Substitutions in a nanobody designed against PqqD

The target is coenzyme PQQ synthesis protein D (PqqD) from Methylomonas methanica: MSRVYRLETPPVIVSDYNDEVVVYNILSTSVHLLDSFSFRLLLSANQSTGNNELIEDAERELKISFESAKEYVDNALIAFRKLGLLA

The starting binder is a nanobody of 124 residues: QVQLVESGGSLVQPGGSLRLSCAASGRDFSLINMGWFRQAPGKEREFVAAITGRGDRTNYADSAKGRFTLSRDNTKNTVYLQMNSLKPDDTAVYYCAAAYGIIDLYRQDLYNYWGQGTQVTVSS

Predicted complex (target, then binder):
């Protein structure tokens, strides 16, 4: 059974089921699909978690090198800003 | 940094088939979502198909559904676009693109790395 809930930051409605997370942006009325890690990354970035910590989390959880994790995080943050999900 | 090299573009007759390949550099290919876009002369670049890094989700433009199949081989760091029942309207330069993190794969502005393109021409 999926969980549906609302967040204030970012202002979204979330439908969370297994490894898939549907994110409805209340302000833009757009819908986005994220994997579970990318969704956690979105939440951490919105809680002002520093970039180094975000990268370390990616290294650990995805089991990848620092360089790959940095590339992942840098590109994900750019995309979140383009989608209006991160300031 | 990801580098992408497309291959397989050719001249084919209407009704024919063609397989495009896109080889990606790097070790963490399964983290990379891959898309195919195309641009016909005088038109804007448009979405064709995309596949998530784990290969568990694919998306196709309406013009591609039922005719094109996108697959990936993570042991060879390669994606394949099998194109069947080709029509003259499929004539375009086909571009491979790569993105991390997000699976809104139809939006070309979310892709950070692009290949050089491979020409597909469907003509008698």
């Amino acid at each position: 059974m999926s969980r549906v809930y609302r967040l204030e930051t970012p202002p979204v409605i979330v439908s969370d089921y297994n490894d898939e997370v549907v994110v409805y942006n209340i302000l833009s009325t757009s819908v986005h699909l994220l994997d579970s890690f990318s969704f956690r990354l979105l939440l951490s970035a919105n809680q002002s978690t520093g970039n180094n910590e975000l990268i370390e989390d990616a290294e650990r959880e995805l089991k990848i090198s620092f360089e790959s994790a940095k590339e992942y995080v840098d590109n994900a943050l750019i995309a979140f800003r383009k989608l209006g999900l991160l300031a | 940094q990801v580098q992408l090299v497309e291959s397989g573009g050719s001249l084919v007759q209407p009704g024919g088939s063609l397989r495009l390949s896109c080889a990606a550099s790097g070790r963490d290919f399964s983290l990379i979502n891959m898309g195919w876009f195309r641009q016909a002369p005088g038109k804007e670049r448009e979405f064709v198909a995309a596949i998530t890094g784990r290969g568990d989700r694919t998306n196709y433009a309406d013009s591609a559904k039922g005719r094109f199949t996108l697959s990936r081989d993570n042991t060879k760091n390669t994606v394949y676009l099998q194109m069947n029942s080709l029509k003259p309207d499929d004539t375009a330069v086909y571009y491979c693109a790569a993105a991390y993190g997000i699976i809104d794969l139809y939006r070309q502005d979310l892709y950070n790395y692009w290949g050089q393109g491979t020409q597909v021409t469907v003509s008698s």

Residues are numbered sequentially along each chain, without antibody numbering conventions. The nanobody, chiefly through CDR3, meets a target strand carrying His32, Leu33 and Leu34 and a helix running through Glu71, Asn75 and Leu83. All structures and binding effects here are computed, not measured. Each round modifies the parent sequence, meaning the best design so far, and is compared with it.

Round 1 combines Ile103Ser and Asn112Phe in CDR3, and predicted binding comes out about equal to the parent's. Ser103 keeps the backbone hydrogen bond to target Leu33 but loses the packing on target Leu34. Phe112 gives up a hydrogen bond to target Asn75 and packs on that residue and neighboring Ile78. The changes may be individually minor or may cancel, and neither is kept.

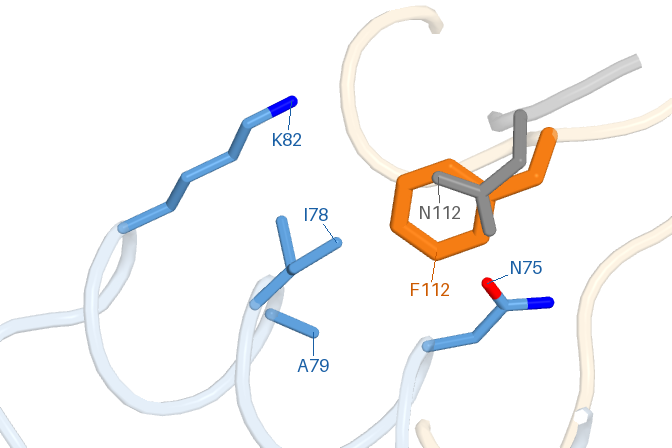
Asn112Phe near target Asn75 and Ile78, with the old side chain in gray, the new one in orange and target residues in blue. Dashes in these pictures mark polar contacts in a single prediction; only those that persist from model to model count as bonds in the text.

Round 2 tries Ile103Thr alone, which appears neutral in the model. Threonine hydrogen-bonds to the backbone of target Leu33 but lacks isoleucine's packing on target Leu33 and Leu34. That packing seems dispensable in this parent, which stays unchanged.

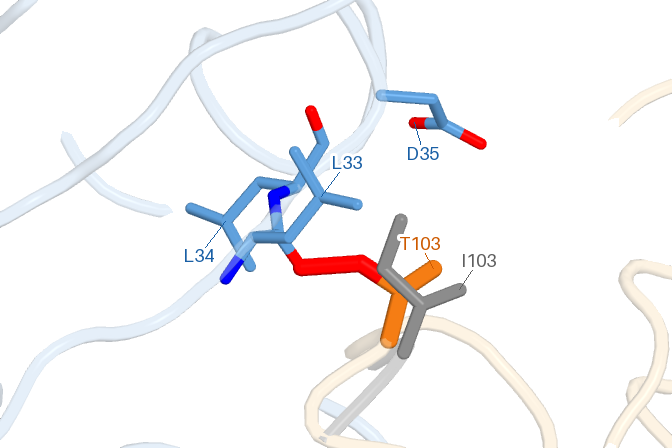
Ile103Thr beside target Leu33, Leu34 and Asp35.

In round 3, the variant carrying Tyr100His and Asn112His is predicted to bind about as favorably as the parent. His100 still packs on target Glu71 and Tyr72 but no longer reaches Asn75. His112 touches target Asn75 without the former hydrogen bond, again suggesting that this bond matters little. The pair is set aside.

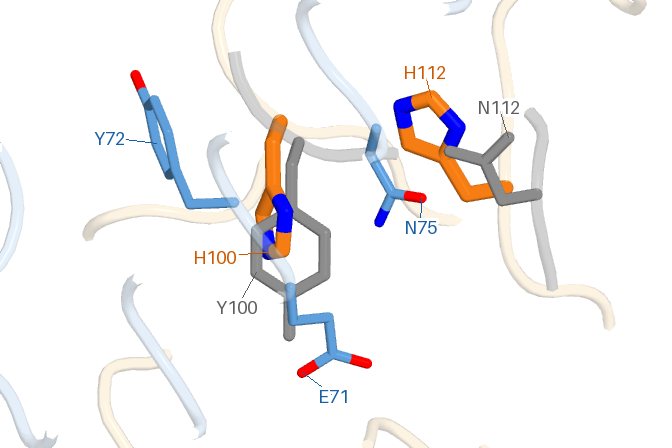
Tyr100His and Asn112His with target Glu71, Tyr72 and Asn75.

Round 4 tests Tyr100Arg, which is predicted to be detrimental and is dropped. Arginine forms a salt bridge with target Glu71 and keeps the packing on Glu71 and Tyr72, while losing Asn75. Histidine also lost that contact, so charge may be the difference: a salt bridge does not always repay the cost of pulling charged groups out of water.

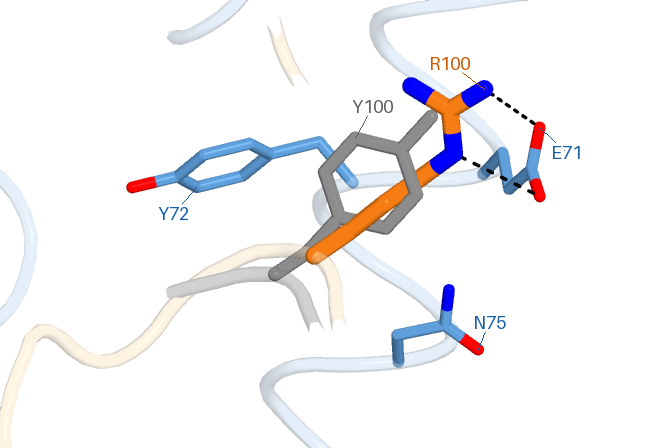
Tyr100Arg against target Glu71, Tyr72 and Asn75.

Round 5 pairs Leu31Tyr in CDR1 with Asn112Val, and according to the model the pair increases binding. Leu31 packed only on target Ile64, whereas the longer tyrosine also packs on target Leu62 and hydrogen-bonds to its backbone. Val112 packs on target Asn75 without a hydrogen bond, and binder Ile102 loses contact with target Ala79. Tyrosine's added reach is a plausible cause, but neither substitution is tested alone. Both enter the parent sequence.

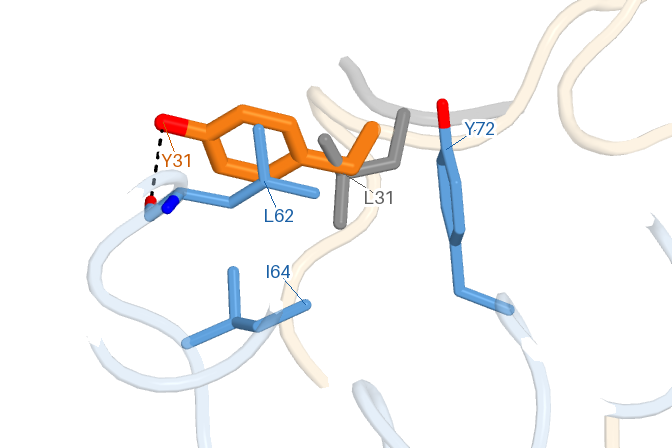
Leu31Tyr with target Leu62, Ile64 and Tyr72.

Round 6 introduces Arg57Trp in CDR2, and predicted binding comes out weaker. Tryptophan preserves the packing on target Leu33 but cannot replace the salt bridge to target Glu20. Binder Ile102 also loses its packing on target Leu34 and Leu83. A positive charge seems useful beside this acidic residue, and Arg57 stays.

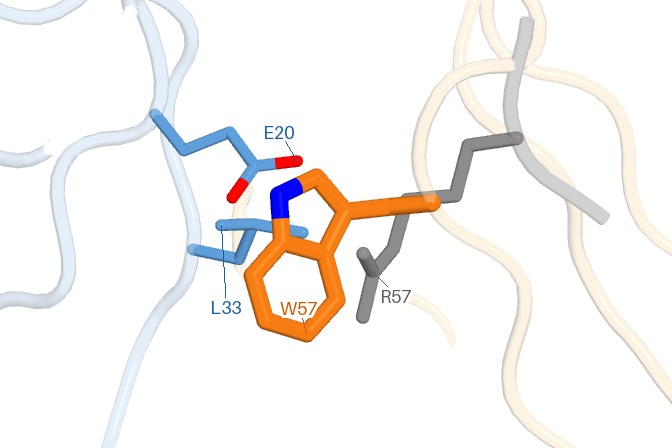
Arg57Trp near target Glu20 and Leu33.

Round 7 makes Ile102Asn, which appears to boost binding in the model. Isoleucine packed on the hydrophobic target residues Leu34, Phe80 and Leu83. Asparagine instead lies against target Asp35, forming a backbone-to-backbone hydrogen bond with it and a backbone hydrogen bond to target Ser38.

Its neighbors rearrange too. Binder Gly101 releases target Ser38, and binder Ile103 gives up its backbone bond to target Leu33 while gaining packing on target Ala76 and Phe80. Binder Asp104 gains a hydrogen bond to the Leu33 backbone. The benefit probably comes from reseating the loop, with Ile103 taking over the hydrophobic role. Asn102 is carried forward.

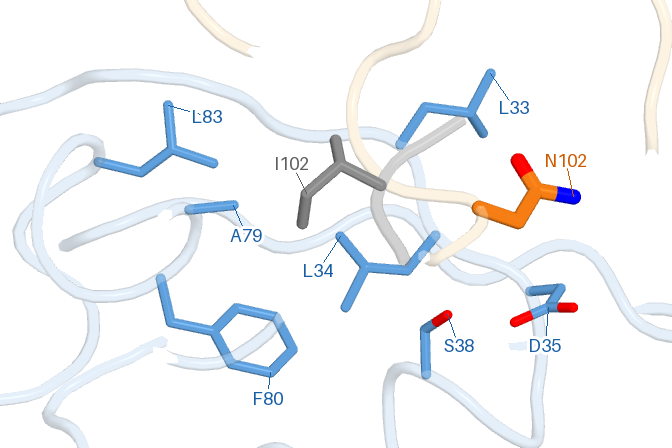
Ile102Asn among target Leu34, Asp35, Ser38, Phe80 and Leu83.

In round 8, the Tyr113Phe variant, altered at the end of CDR3, is predicted to bind about as well as the parent. Removing the hydroxyl eliminates a hydrogen bond to target Glu71 and leaves no steady contact, while binder Tyr106 gains a bond to the backbone of target Val31. The lost bond is either modest in value or compensated. Tyr113 remains.

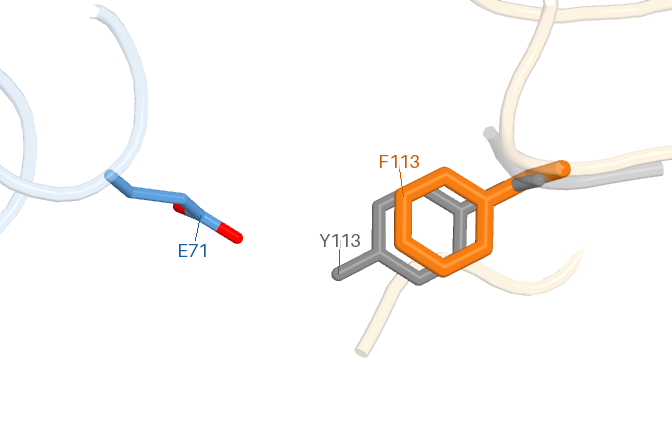
Tyr113Phe near target Glu71.

Round 9 tries Asn102Phe, and its predicted effect is detrimental. The ring packs broadly on target His32, Leu34, Ala79, Phe80, Leu83 and Leu85, but the backbone bonds to target Asp35 and Ser38 disappear. The nanobody shifts, and binder Tyr100 loses its hold on target Glu71. As with isoleucine, a hydrophobic side chain here seems to draw the loop into a less favorable arrangement, however extensive its packing. Asn102 is retained.

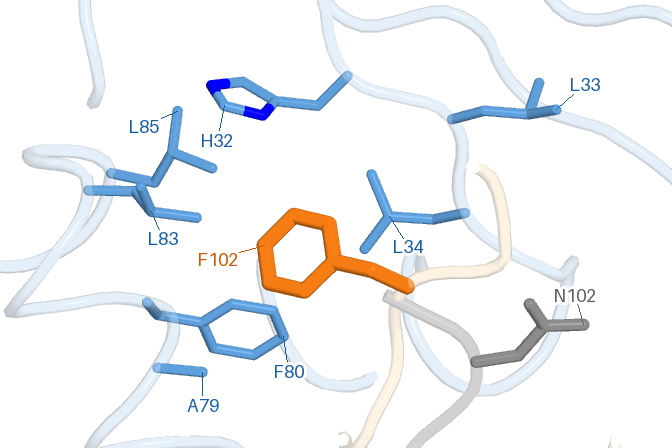
Asn102Phe with target His32, Leu34, Ala79, Phe80, Leu83 and Leu85.

Round 10 combines Ile103Val and Asp104Tyr, which sharply decrease binding in the model. Val103 leaves target Ala76 and Phe80 for packing on Leu34 and a backbone bond with Leu33. Tyr104 packs on target His32 and Leu83 but lacks aspartate's hydrogen bonds to His32 and the Leu33 backbone. Binder Asn102 also loses its bonds to target Asp35 and Ser38. The loop's hydrogen-bond network seems to come apart, though neither substitution can be singled out. Both are discarded.

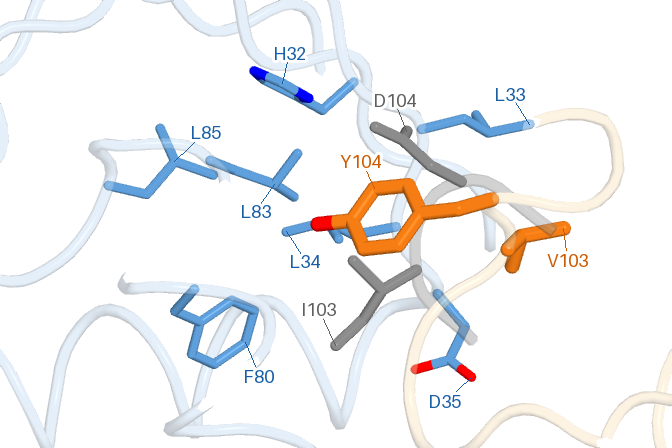
Ile103Val and Asp104Tyr near target His32, Leu33, Leu34, Phe80 and Leu83.

With Tyr31Leu and Ile103Thr in round 11, predicted binding comes out far weaker, and the parent stands. Leu31 keeps only target Ile64, losing tyrosine's packing on target Ser68 and Tyr72 and its hydrogen bond to Glu71 in this parent. Thr103 leaves target Ala76 and Phe80 and merely grazes Leu33 and Ala79. Binder Asn102 and Asp104 lose their bonds to the target backbone. Ile103Thr was neutral in round 2, but it may cost more in the reseated loop, so a substitution's effect need not transfer between parents. The reversal at binder position 31 could also contribute.

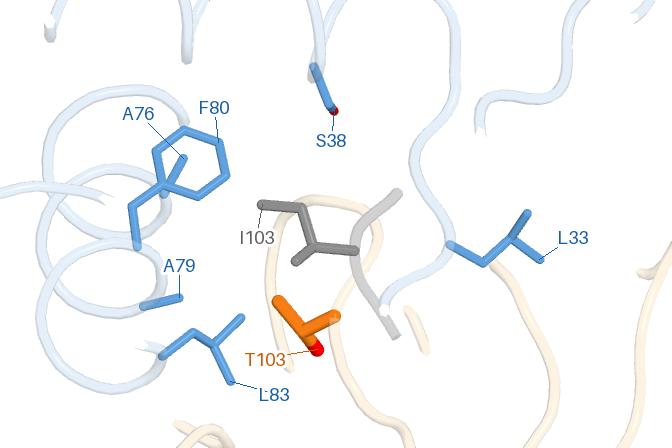
Ile103Thr with target Leu33, Ala76, Ala79 and Phe80.

Round 12 tests Ile103Leu alone, which appears to compromise predicted binding severely. Leucine keeps target Phe80, loses Ala76 and adds Leu34, Ala79 and Leu83. These contacts do not explain so large a drop. Isoleucine branches closer to the backbone, and its exact shape may suit this loop. Ile103 stays.

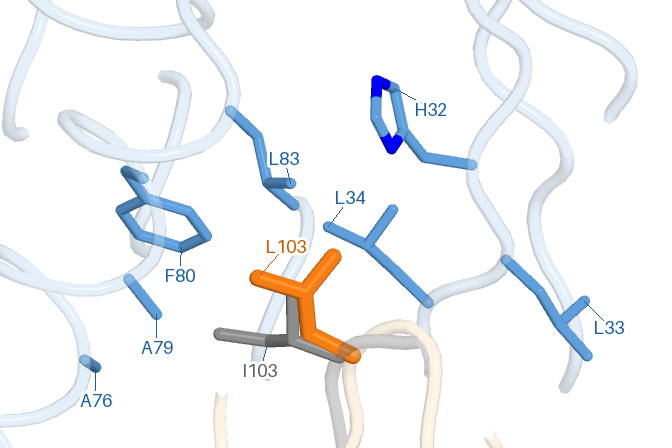
Ile103Leu among target Leu34, Ala76, Ala79, Phe80 and Leu83.

In round 13, the Tyr100Leu variant is predicted to bind more favorably than the parent. Leucine keeps the packing on target Glu71, Tyr72 and Asn75 while giving up a hydrogen bond to Glu71. Binder Ile103 gains contact with target Leu34, although binder Tyr31 and Leu110 lose target Ser68 and Lys82, respectively. Together with the arginine result, this suggests that a compact, nonpolar fit against the helix matters more than a polar bond to Glu71. Leu100 joins the parent sequence.

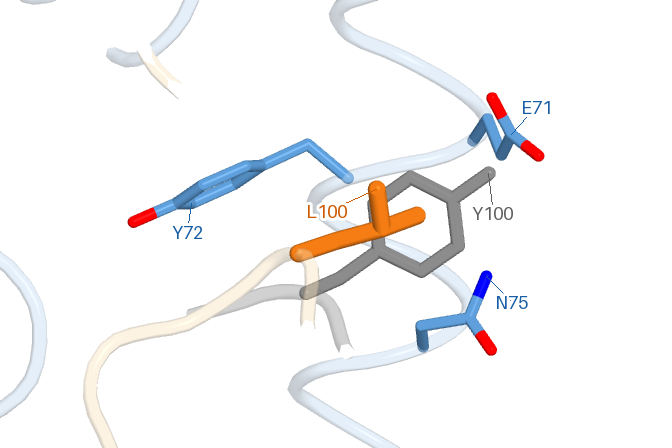
Tyr100Leu against target Glu71, Tyr72 and Asn75.

Round 14 makes Asp28Thr in CDR1, which is neutral as far as predicted binding goes. Although Asp28 touched the target in the starting design, neither side chain does so steadily now. Binder Arg27 gains a salt bridge with target Glu67 without evident benefit, and the substitution is not kept.

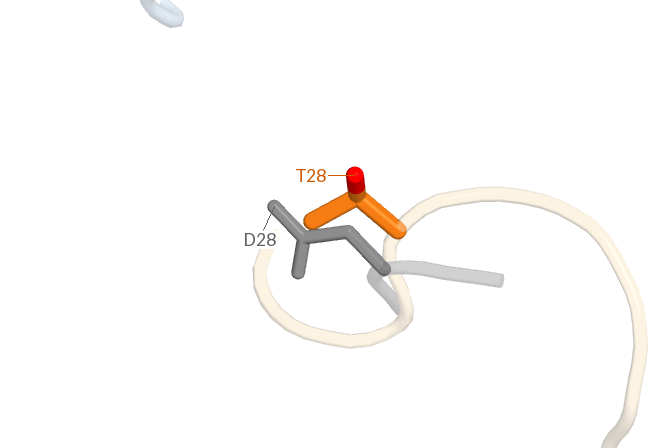
Asp28Thr, with no target residue close enough to be drawn.

Round 15 introduces Asp104Trp, which greatly decreases binding according to the model and is dropped. No reliable bound arrangement emerges, so tryptophan's contacts cannot be described. Aspartate hydrogen-bonds to target His32 and the Leu33 backbone. As with tyrosine in round 10, a bulky ring is probably a poor replacement for this small polar anchor.

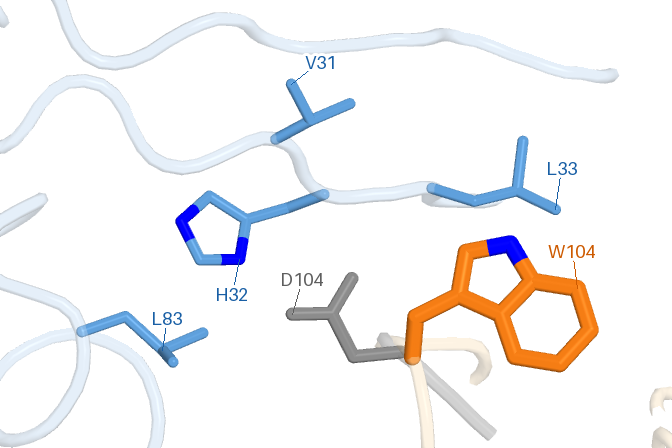
Asp104Trp near target Val31, His32, Leu33 and Leu83.

With Gly53Ser in round 16, predicted binding comes out about equal to the parent's. This CDR2 position makes no steady target contact with either residue, which fits the outcome. Gly53 remains.

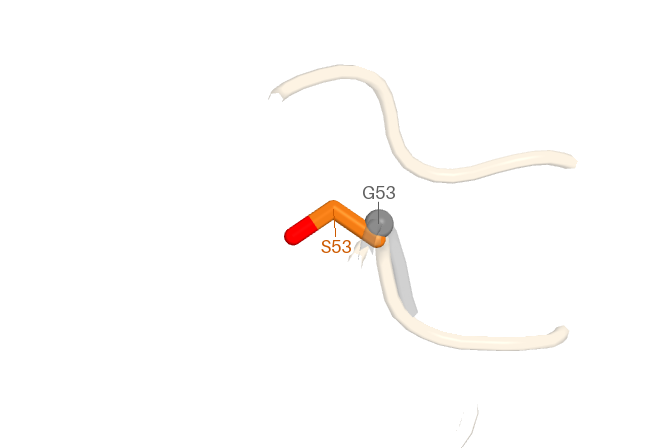
Gly53Ser, with no target residue near enough to be shown.

The best design overall comes from round 13 and carries Leu31Tyr, Tyr100Leu, Ile102Asn and Asn112Val. Its interface is modelled with confidence, and its predicted binding is far stronger than that of the starting nanobody.

Its sequence is: QVQLVESGGSLVQPGGSLRLSCAASGRDFSYINMGWFRQAPGKEREFVAAITGRGDRTNYADSAKGRFTLSRDNTKNTVYLQMNSLKPDDTAVYYCAAALGNIDLYRQDLYVYWGQGTQVTVSS

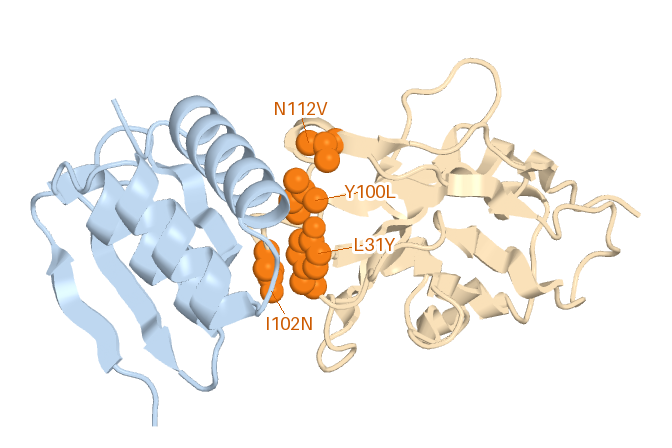
The whole final complex, with the target in pale blue, the binder in pale orange and the side chains that differ from the start as orange spheres.

For this target, the predictions favor an interface centered on binder positions 102 to 104. Small, polar Asn102 lets the backbone bond to target Asp35 and Ser38, Ile103 packs on target Leu34, Ala76 and Phe80, and Asp104 anchors to target His32 and Leu33. Around this core, they favor a compact hydrophobic residue at binder position 100 against target Glu71, Tyr72 and Asn75, and a positive charge at position 57 facing target Glu20. Tyrosine at binder position 31, beside target Leu62, Ile64 and Tyr72, is favored in combination with valine at 112. Binder positions 28, 53 and 113 tolerate the modest changes tried.

The predictions argue against arginine at binder position 100, trading the charge at 57 for tryptophan, large hydrophobic residues at 102 and bulky aromatics at 104. Once Asn102 is in place, they also disfavor replacing Ile103, even with leucine. Extra hydrophobic contact is not expected to help if it costs the loop its hydrogen bonds to the target.